The target is a C40 family peptidase from Bacillota.

Target sequence: MGVPYVWGGTAPDGWDCSGYTQYVMKENGITIPRTAVEQYNTGTAVNKTDLKAGDLVFFTTYKPGASHVGFYMGDGKFIHASSAAKEVTINSLSEDYYTQHYIGARRYIQ

Starting antibody Fv, numbered sequentially along each chain: VH: EVKLVESGEGLVKPGGSLKLSCAASGFTFSSYSMSWVRQTPEKRLDWVAYITKSGSGAYYADTVKGRFTISRDNARNTLYLQMSSLKSEDTAMYYCTRNHTLPYSYYMDVWGTGTTVTVSS VL: DIVMTQSQKFMSTSVGDRVSVTCKASQNVYEAVAWYQQKSGQSPKVVIYSASFRFSGVPDRFTGSGSGTDFTLTISNVQSEDLAEYFCHQSKKDPQTFGGGTKLEIK

The two are predicted to dock like this:
């Protein structure tokens, strides 16, 4: 089931996208790796059509491979730490940027 | 209809103070970070300040740091810019902007109509 | 500070032409560049974000390209309504900075 909660406000100093996901998972009793690449390589693969709230969604951004990660929230939306905005924010997977850069999803919460 | 409307225009002398407001409507204000951007008489755009969606983080251009304060009231859907120790270089059209964030960049997807600040002896 | 340089202040063109507006960053800004169009008497409006993505409702004759330090806004099949000033902007590093602008004139 996994019910990610929405964090308002600014991500703490030193958190990047995968530090955020690691922190949230730790607060829910689940240990996941520190880096986005490792989080992508470790979890159970999930097809985009089978996404459920709490699944991790991954994107390639400024470098090849998994360089950005967030939590799927349902209804085509995901929550993530944006280093450019220095805060946690919600975006839609249907935005052209995220559609083009999407590489997959992983499930850690059964 | 998404709208941002600035107010608080004024003519002030150097050293003076002025507070700008930006009224937001047509969207969930508390879900967006916001900025102030100014356009000088020479038409140059200068980023002034950025505020996180909760208001917990505020960031400033060096030229205004210590003199300007960005704030927001999410219950009233209003963004503010408190300006003090004004200089002639602060003369500009001031826009509030709504930010759309990406993982490693952002852009201003909505701009207000602008309000004029003139600093003159 | 990262300096965004638009070396051409004015450009003159005709309807139907292809024009390219350039912008050079003093440091690597990756793809963290947006392009803004400002028509006389109006607020700026975003046309391109993340270097190459067209904002919703922007005609496909507008394209953005580049990464790192060199960026280009290209307008193909220029129309009379494209008369505007165009500004590049970087959001990679604070303070965010704009280019000085390029005013496009239509003959």
């Amino acid at each position: 089931m996994g019910v990610p909660y929405v964090w308002g406000g600014t991500a703490p100093d030193g958190w990047d996208c995968s530090g955020y996901t690691q922190y949230v998972m730790k607060e829910n009793g689940i240990t996941i790796p520190r880096t986005a690449v490792e989080q992508y390589n470790t979890g159970t693969a999930v097809n985009k059509t089978d996404l459920k709230a709490g699944d991790l969604v991954f994107f390639t951004t400024y470098k090849p491979g998994a360089s950005h990660v967030g939590f799927y929230m349902g209804d085509g939306k995901f929550i993530h730490a944006s280093s450019a905005a220095k805060e946690v924010t919600i975006n839609s997977l249907s935005e052209d940027y995220y559609t083009q850069h999407y590489i997959g999803a992983r499930r850690y919460i059964q | 209809e998404v709208k941002l409307v600035e107010s608080g225009e004024g003519l002030v002398k150097p050293g003076g103070s002025l507070k700008l407001s930006c009224a937001a409507s047509g969207f969930t204000f508390s879900s967006y970070s916001m900025s102030w951007v100014r356009q000088t008489p020479e038409k140059r755009l200068d980023w002034v300040a950025y505020i996180t969606k909760s208001g917990s983080g505020a960031y400033y251009a060096d030229t205004v740091k210590g003199r300007f304060t960005i704030s927001r009231d999410n219950a009233r859907n209003t963004l503010y810019l408190q300006m003090s120790s004004l200089k002639s270089e602060d003369t500009a059209m001031y826009y509030c902007t709504r930010n759309h964030t990406l993982p490693y960049s952002y852009y201003m997807d909505v701009w207000g109509t602008g309000t004029t600040v003139t600093v003159s002896s | 500070d990262i300096v965004m340089t638009q070396s051409q202040k004015f450009m003159s063109t005709s309807v139907g032409d292809r024009v390219s507006v350039t912008c050079k960053a003093s440091q690597n800004v990756y793809e963290a560049v947006a392009w803004y169009q400002q028509k006389s008497g109006q607020s700026p409006k975003v046309v391109i974000y993340s270097a190459s993505f067209r904002f919703s409702g922007v005609p496909d004759r507008f394209t953005g390209s580049g990464s790192g330090t060199d960026f280009t806004l290209t307008i193909s099949n220029v129309q009379s309504e494209d008369l505007a000033e165009y500004f590049c902007h970087q959001s990679k590093k604070d303070p965010q900075t704009f280019g000085g602008g390029t005013k496009l004139e239509i003959k």

Every structure and every effect on binding described here is predicted by computation, not measured.

## Candidate 1

Problem: What does heavy P103D, in CDR-H3, do to the starting design?

Solution: Predicted affinity increases greatly, making this the incumbent, the design on which further substitutions are made. Proline lies against target Thr61, His68, Tyr97 and Tyr98, but its side chain cannot form hydrogen bonds. Aspartate keeps the backbone bonds to target Ser83 and Ala84, adds others to Ser82 and Tyr98, and bonds through its carboxylate to Thr61 and Tyr97. Satisfying this hydroxyl-rich pocket probably outweighs the bond that heavy Tyr104 loses to target Ser67.

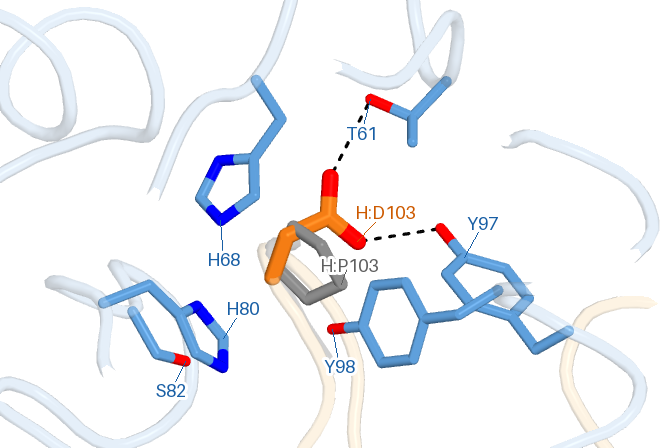
Heavy P103D, with the old side chain gray, the new one orange, and target residues including Thr61, His68 and Tyr97 blue. In every panel, a dashed line is a polar contact in that particular model; a bond that most other predictions lack is treated as absent in the text.

## Candidate 2

Problem: How does heavy D103P + light F53Y fare, restoring proline while adding a hydroxyl in CDR-L2?

Solution: It ranks far worse than the incumbent. The complex cannot be modelled reliably, so its contacts are unknown. Losing the aspartate is the likely cause, given candidate 1, though the light substitution may contribute.

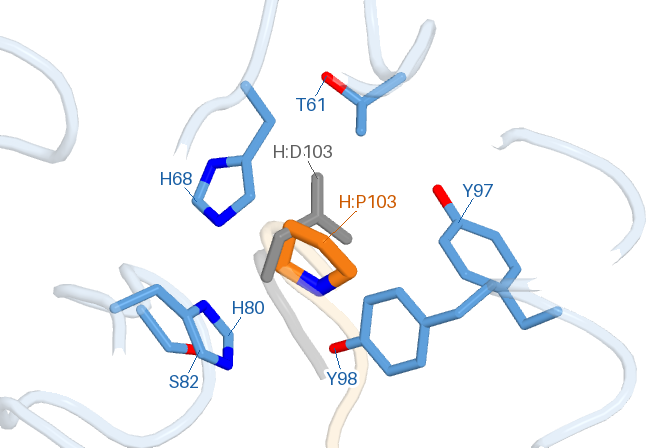
Heavy D103P beside target Thr61, His68, Tyr97 and Tyr98.

## Candidate 3

Problem: What follows from heavy Y59E + L102W, in CDR-H2 and CDR-H3?

Solution: Predicted affinity is much lower, and no dependable binding arrangement emerges. In the incumbent, heavy Tyr59 rests on target Lys86, and heavy Leu102 on target Tyr97 and Tyr98. Glutamate may forfeit the first contact, or tryptophan may crowd the tyrosines.

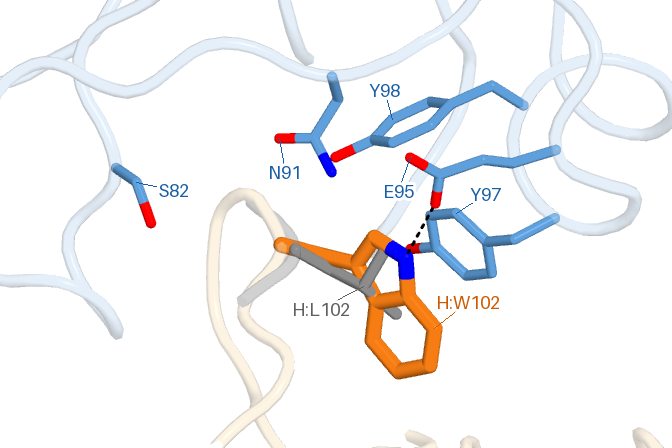
Heavy L102W near target Asn91, Tyr97 and Tyr98.

## Candidate 4

Problem: Where does heavy S54R + Y104L rank, with a charge added to CDR-H2 and a ring removed from CDR-H3?

Solution: It scores above the incumbent and replaces it. Heavy Leu104 lies against target Tyr62 as the tyrosine did, while heavy position 54 goes from grazing target Glu87 to grazing Gly8. Heavy Asp103 gains a side-chain hydrogen bond to target Tyr98 but loses packing against Tyr97, so the benefit may be indirect.

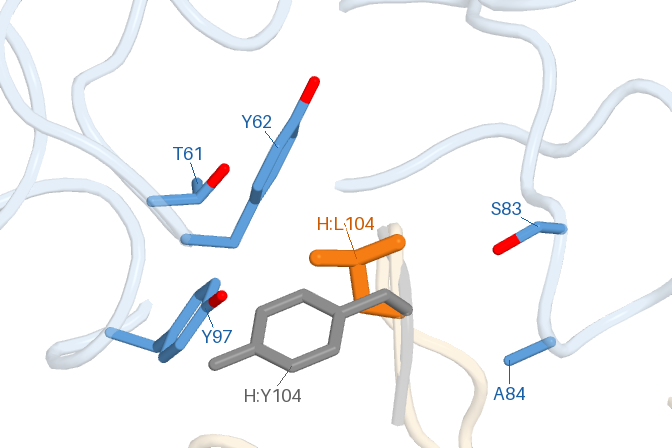
Heavy Y104L beside target Thr61, Tyr62 and Ser83.

## Candidate 5

Problem: What happens when four side chains shrink, in heavy S33G + Y50D + D103S + light F53L?

Solution: Predicted affinity decreases. Heavy Asp50 loses the tyrosine's packing and hydrogen bond with target Ala85. Heavy Ser103 bonds to target His68 and Tyr98 but lacks the aspartate's bond to Tyr97. Light Leu53 covers only target Tyr97, where phenylalanine also reaches Asp96 and Gln100. Any of these losses could matter.

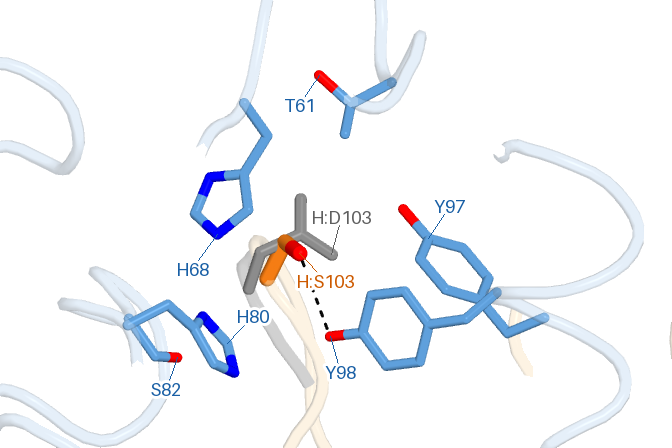
Heavy D103S among target His68, Tyr97 and Tyr98.

## Candidate 6

Problem: How does the prediction respond to heavy Y50W + K53D, both in CDR-H2?

Solution: The pair ranks worse. Heavy Lys53 forms a salt bridge with target Glu87 and a hydrogen bond with Thr89, whereas aspartate puts a negative charge beside that glutamate. Heavy Trp50 still covers target Ala85 but loses the bond to its backbone. Both repulsion and the missing bonds are plausible costs.

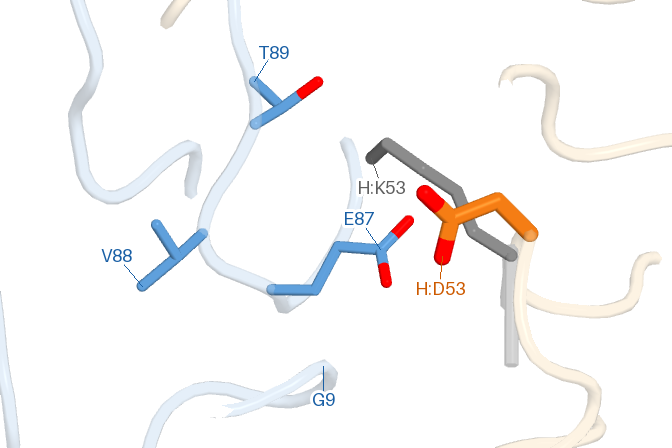
Heavy K53D near target Glu87 and Thr89.

## Candidate 7

Problem: What is the net effect of heavy T52R + R54S + T101I + D103A, across CDR-H2 and CDR-H3?

Solution: It comes out far behind in the prediction. Heavy Arg52 gains a salt bridge with target Asp13, and heavy Ile101 packs more widely than threonine. However, heavy Ala103 has no side-chain bonds to the pocket tyrosines, heavy Tyr50 loses its bond to target Ala85, and heavy Lys53 loses some contact with target Glu87. The new contacts apparently cannot repay these losses.

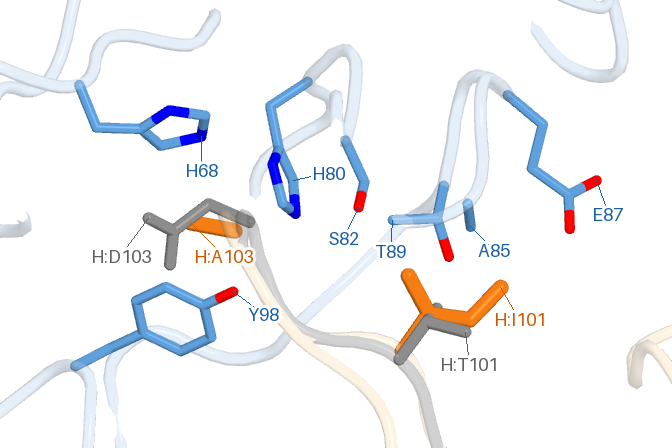
Heavy D103A + T101I with target His68, Ala85, Glu87 and Tyr98.

## Candidate 8

Problem: How does heavy S56R + L104T + Y106L + M108F compare, with the last three in CDR-H3?

Solution: Predicted affinity is higher, and all four are carried forward. Heavy Leu106 settles against target Ala84, which tyrosine only skims, while heavy Thr104 gives up the packing against target Tyr62. Heavy Arg56 just reaches target Thr10, and heavy position 108 has no lasting contact before or after. The fit at Ala84 may help, but the contacts explain little of the gain.

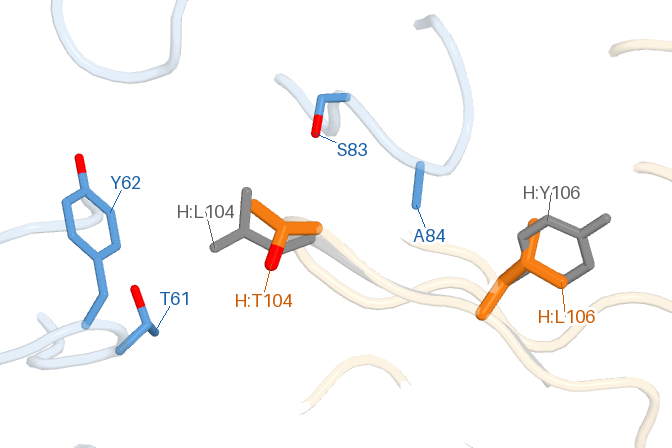
Heavy L104T + Y106L beside target Tyr62, Ser83 and Ala84.

## Candidate 9

Problem: What comes of removing two hydroxyls with heavy Y50L + S105A?

Solution: The candidate scores below the incumbent. Heavy Tyr50 lies across target Ala85 and Lys86 and bonds to the Ala85 backbone, while leucine merely brushes Ala84. Heavy position 105 stays marginal, so the lost tyrosine is the likelier cause.

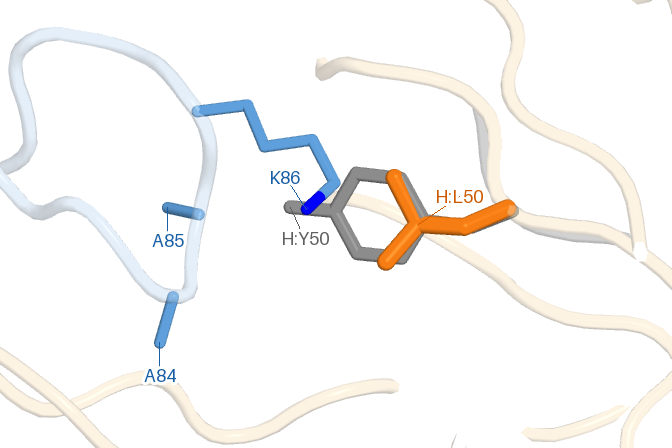
Heavy Y50L near target Ala84, Ala85 and Lys86.

## Candidate 10

Problem: Heavy S33E + Y59E + S105G + L106F alters all three heavy CDRs. Which way does the prediction move?

Solution: Predicted affinity decreases sharply. Heavy Glu33 reaches target Ala85, unlike serine, but approaches the like charge of Glu87. Heavy Glu59 loses the contact with target Lys86, heavy Phe106 hardly meets Ala84, and the unchanged heavy Tyr50 loses its hold. Added acid probably disturbs this patch, although no substitution is tested alone.

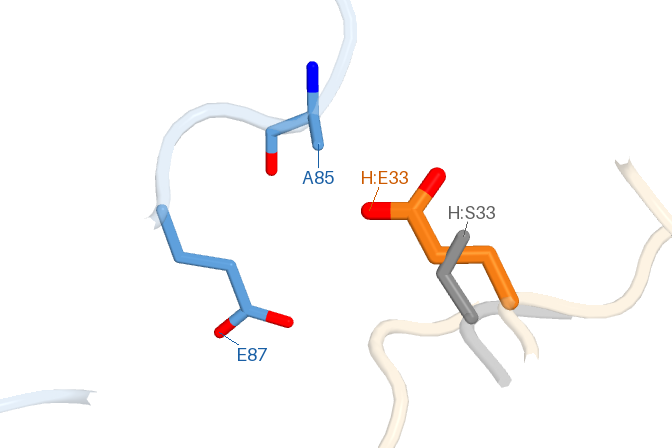
Heavy S33E beside target Ala85 and Glu87.

## Candidate 11

Problem: What results from heavy R54E + light E31N + F53Y + D94Q, which touches every light CDR?

Solution: It ranks worse. Light Tyr53 adds hydrogen bonds to target Gln100 and His101, but light Gln94 reduces a salt bridge with target Lys86 to simple packing. Heavy Asp103 also loses its bond to target Tyr97. These losses may outweigh the gains, while the other two substituted positions make little or no contact.

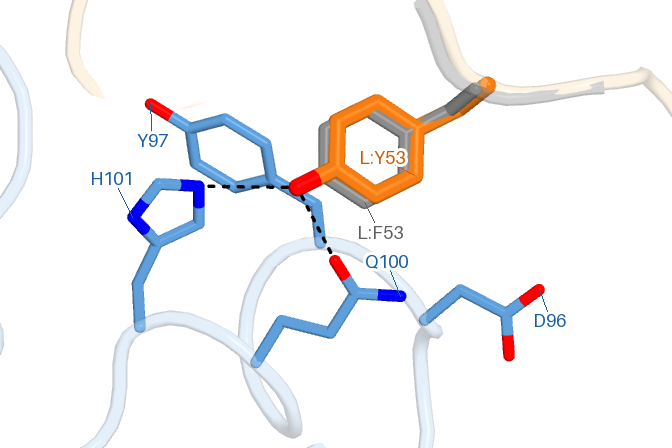
Light F53Y with target Asp96, Tyr97, Gln100 and His101.

## Candidate 12

Problem: What does heavy H100N, exchanging one polar CDR-H3 side chain for another, do alone?

Solution: Predicted affinity is far lower. Histidine hydrogen-bonds to target Glu95, whereas the shorter asparagine finds no stable partner. The salt bridge from heavy Lys53 to target Glu87 and the side-chain bond from heavy Asp103 to target Tyr98 also disappear, suggesting that histidine helps position the wider interface.

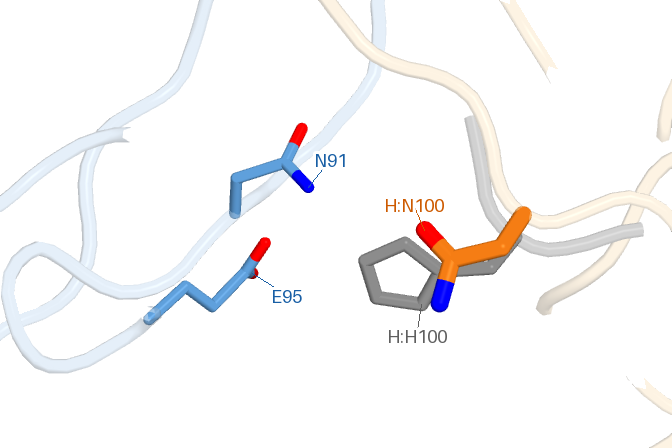
Heavy H100N near target Asn91 and Glu95.

## Candidate 13

Problem: How does heavy Y50V + S105D + light Y49D + S50N fare, with light position 49 in the framework?

Solution: It scores far below the incumbent, and its placement on the target is uncertain. Valine cannot reproduce the side-chain bond from heavy Tyr50 to target Ala85. Light Tyr49 and Ser50 border the target helix carrying Asp96 and Tyr97, where a new acid might be repelled. Both explanations are conjecture.

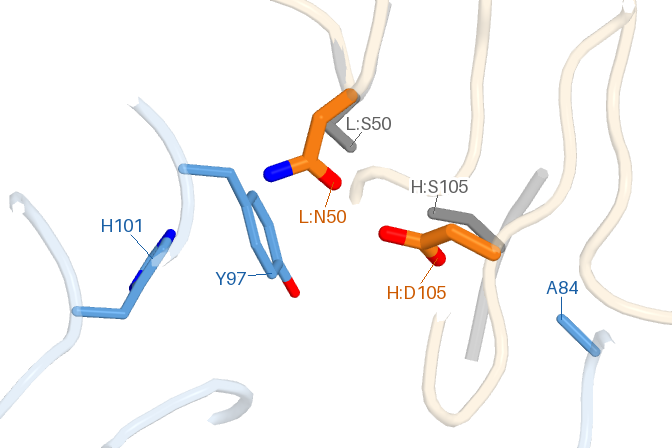
Light S50N + heavy S105D, laid onto the incumbent's pose, with target Ala84, Tyr97 and His101.

## Candidate 14

Problem: Where does heavy K53S + N99V + L102F + light K93Q land, with two lysines removed and CDR-H3 more hydrophobic?

Solution: It comes out ahead in the prediction and becomes the incumbent. Heavy Ser53 replaces the salt bridge to target Glu87 with a hydrogen bond and keeps the backbone bond. Heavy Phe102 meets target Tyr97 and Tyr98 as leucine does, perhaps fitting their rings better. The other two positions make no persistent contact, and no single substitution can take the credit.

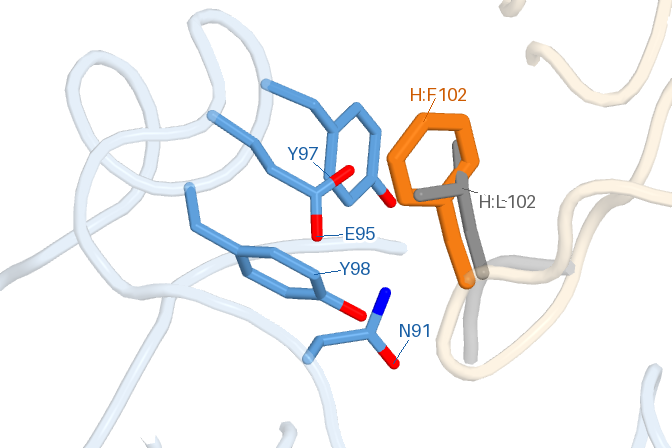
Heavy L102F beside target Glu95, Tyr97 and Tyr98.

## Candidate 15

Problem: What happens with heavy T52R + R56S + D103A + T104Y, which restores two starting residues?

Solution: Predicted affinity decreases greatly. Heavy Tyr104 packs far more broadly than threonine, and heavy Arg52 bonds to the backbone of target Lys86. Yet heavy Ala103 loses the side-chain bonds to target Thr61, Tyr97 and Tyr98, and heavy Ser56 loses arginine's contacts with target Gly8 and Gly9. As in candidate 7, extra packing seems a poor exchange for the aspartate.

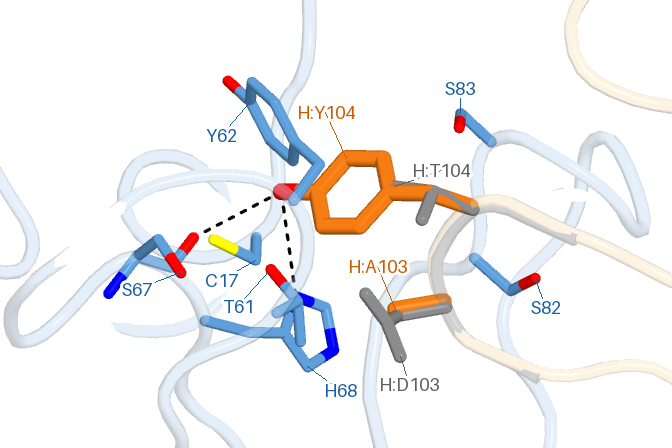
Heavy D103A + T104Y among target Thr61, Tyr62, His68 and Ser83.

## Candidate 16

Problem: How does heavy R56Y + Y59R + H100W + light Y30L rank, redistributing aromatic rings among three CDRs?

Solution: It ranks far worse, with no trustworthy model of the complex. In the incumbent these positions engage target Gly8 and Gly9, Lys86, Glu95 and Tyr62, respectively. Candidate 12 makes the loss of heavy His100 a suspect, but the cause is unresolved.

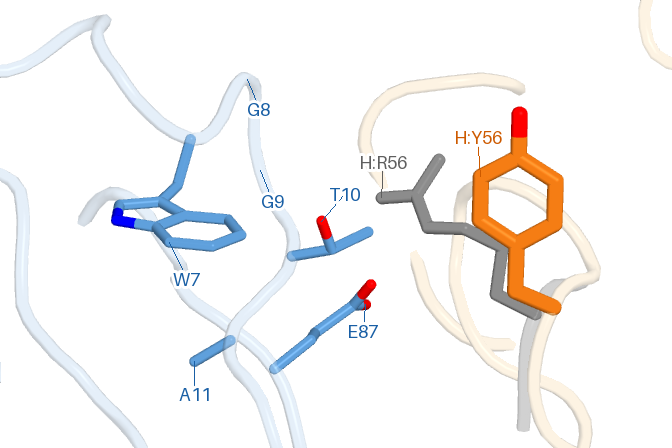
Heavy R56Y near target Gly8, Gly9 and Thr10.

## Candidate 17

Problem: What follows from heavy T52F + R56L + D103L + light E31N, which makes three polar positions hydrophobic?

Solution: Predicted affinity is much lower. The modelled arrangement is too uncertain to read, but leucine side chains cannot supply the hydrogen bonds that heavy Asp103 makes in the pocket or heavy Arg56 makes to target Gly8. Their loss probably contributes.

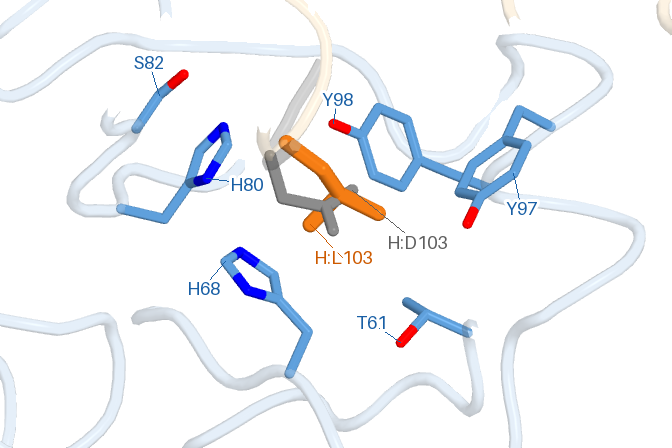
Heavy D103L among target Thr61, His68, Tyr97 and Tyr98.

## Candidate 18

Problem: What does heavy D103I + light D94E do, pairing a branched CDR-H3 side chain with a longer CDR-L3 acid?

Solution: It scores far below the incumbent. Light Glu94 keeps the salt bridge with target Lys86. Heavy Ile103 fills the pocket and retains the backbone bonds, but lacks the side-chain bonds to target Thr61, Tyr97 and Tyr98. This suggests that the pocket needs polar partners as well as filling.

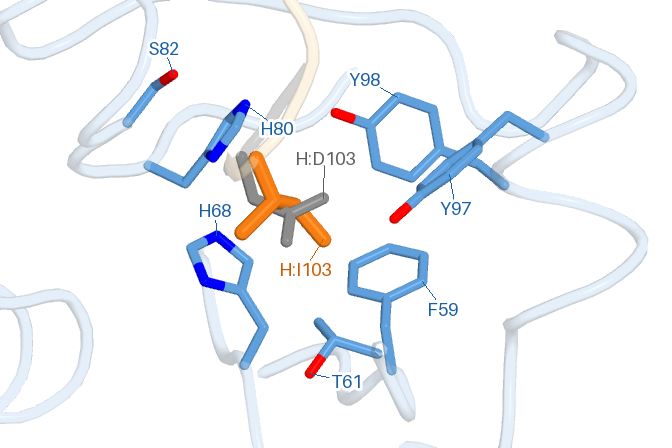
Heavy D103I with target Phe59, Thr61, His68, Tyr97 and Tyr98.

## The final design and what the target favors

Candidate 14 is the best overall, with predicted affinity far higher than the start. It carries heavy K53S + S54R + S56R + N99V + L102F + P103D + Y104T + Y106L + M108F + light K93Q.

Final sequence: VH: EVKLVESGEGLVKPGGSLKLSCAASGFTFSSYSMSWVRQTPEKRLDWVAYITSRGRGAYYADTVKGRFTISRDNARNTLYLQMSSLKSEDTAMYYCTRVHTFDTSLYFDVWGTGTTVTVSS VL: DIVMTQSQKFMSTSVGDRVSVTCKASQNVYEAVAWYQQKSGQSPKVVIYSASFRFSGVPDRFTGSGSGTDFTLTISNVQSEDLAEYFCHQSKQDPQTFGGGTKLEIK

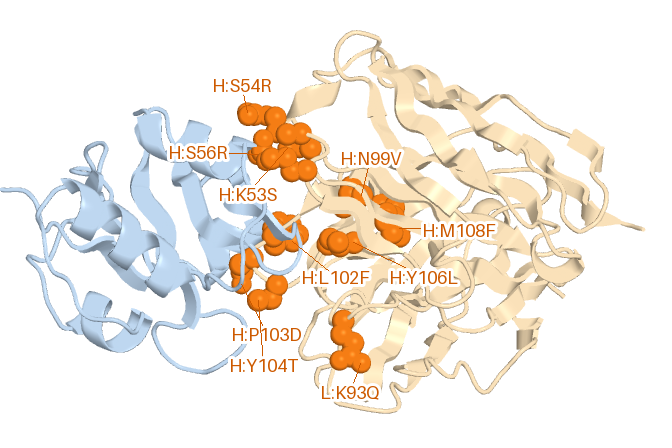
The final complex, with the target pale blue, the binder pale orange and side chains that differ from the start as orange spheres.

The predictions most clearly favor two CDR-H3 residues, each tested alone: heavy Asp103, accepting hydrogen bonds from target Thr61, Tyr97 and Tyr98, and heavy His100, bonding to target Glu95.

The remaining preferences rest on combined substitutions and are less certain. They favor phenylalanine or leucine at heavy 102 against the target tyrosines, and leucine at heavy 106 against target Ala84. Along target Ala85 to Glu87, they favor heavy Tyr50 and Tyr59, a hydrogen-bond donor at heavy 53, and an acid at light 94 for target Lys86. Light Phe53 offers a ring to the target helix around Tyr97.

The predictions argue against nonpolar residues at heavy 103, replacing heavy His100 or Tyr50, placing acids near target Glu87, and trading the pocket's hydrogen bonds for extra packing.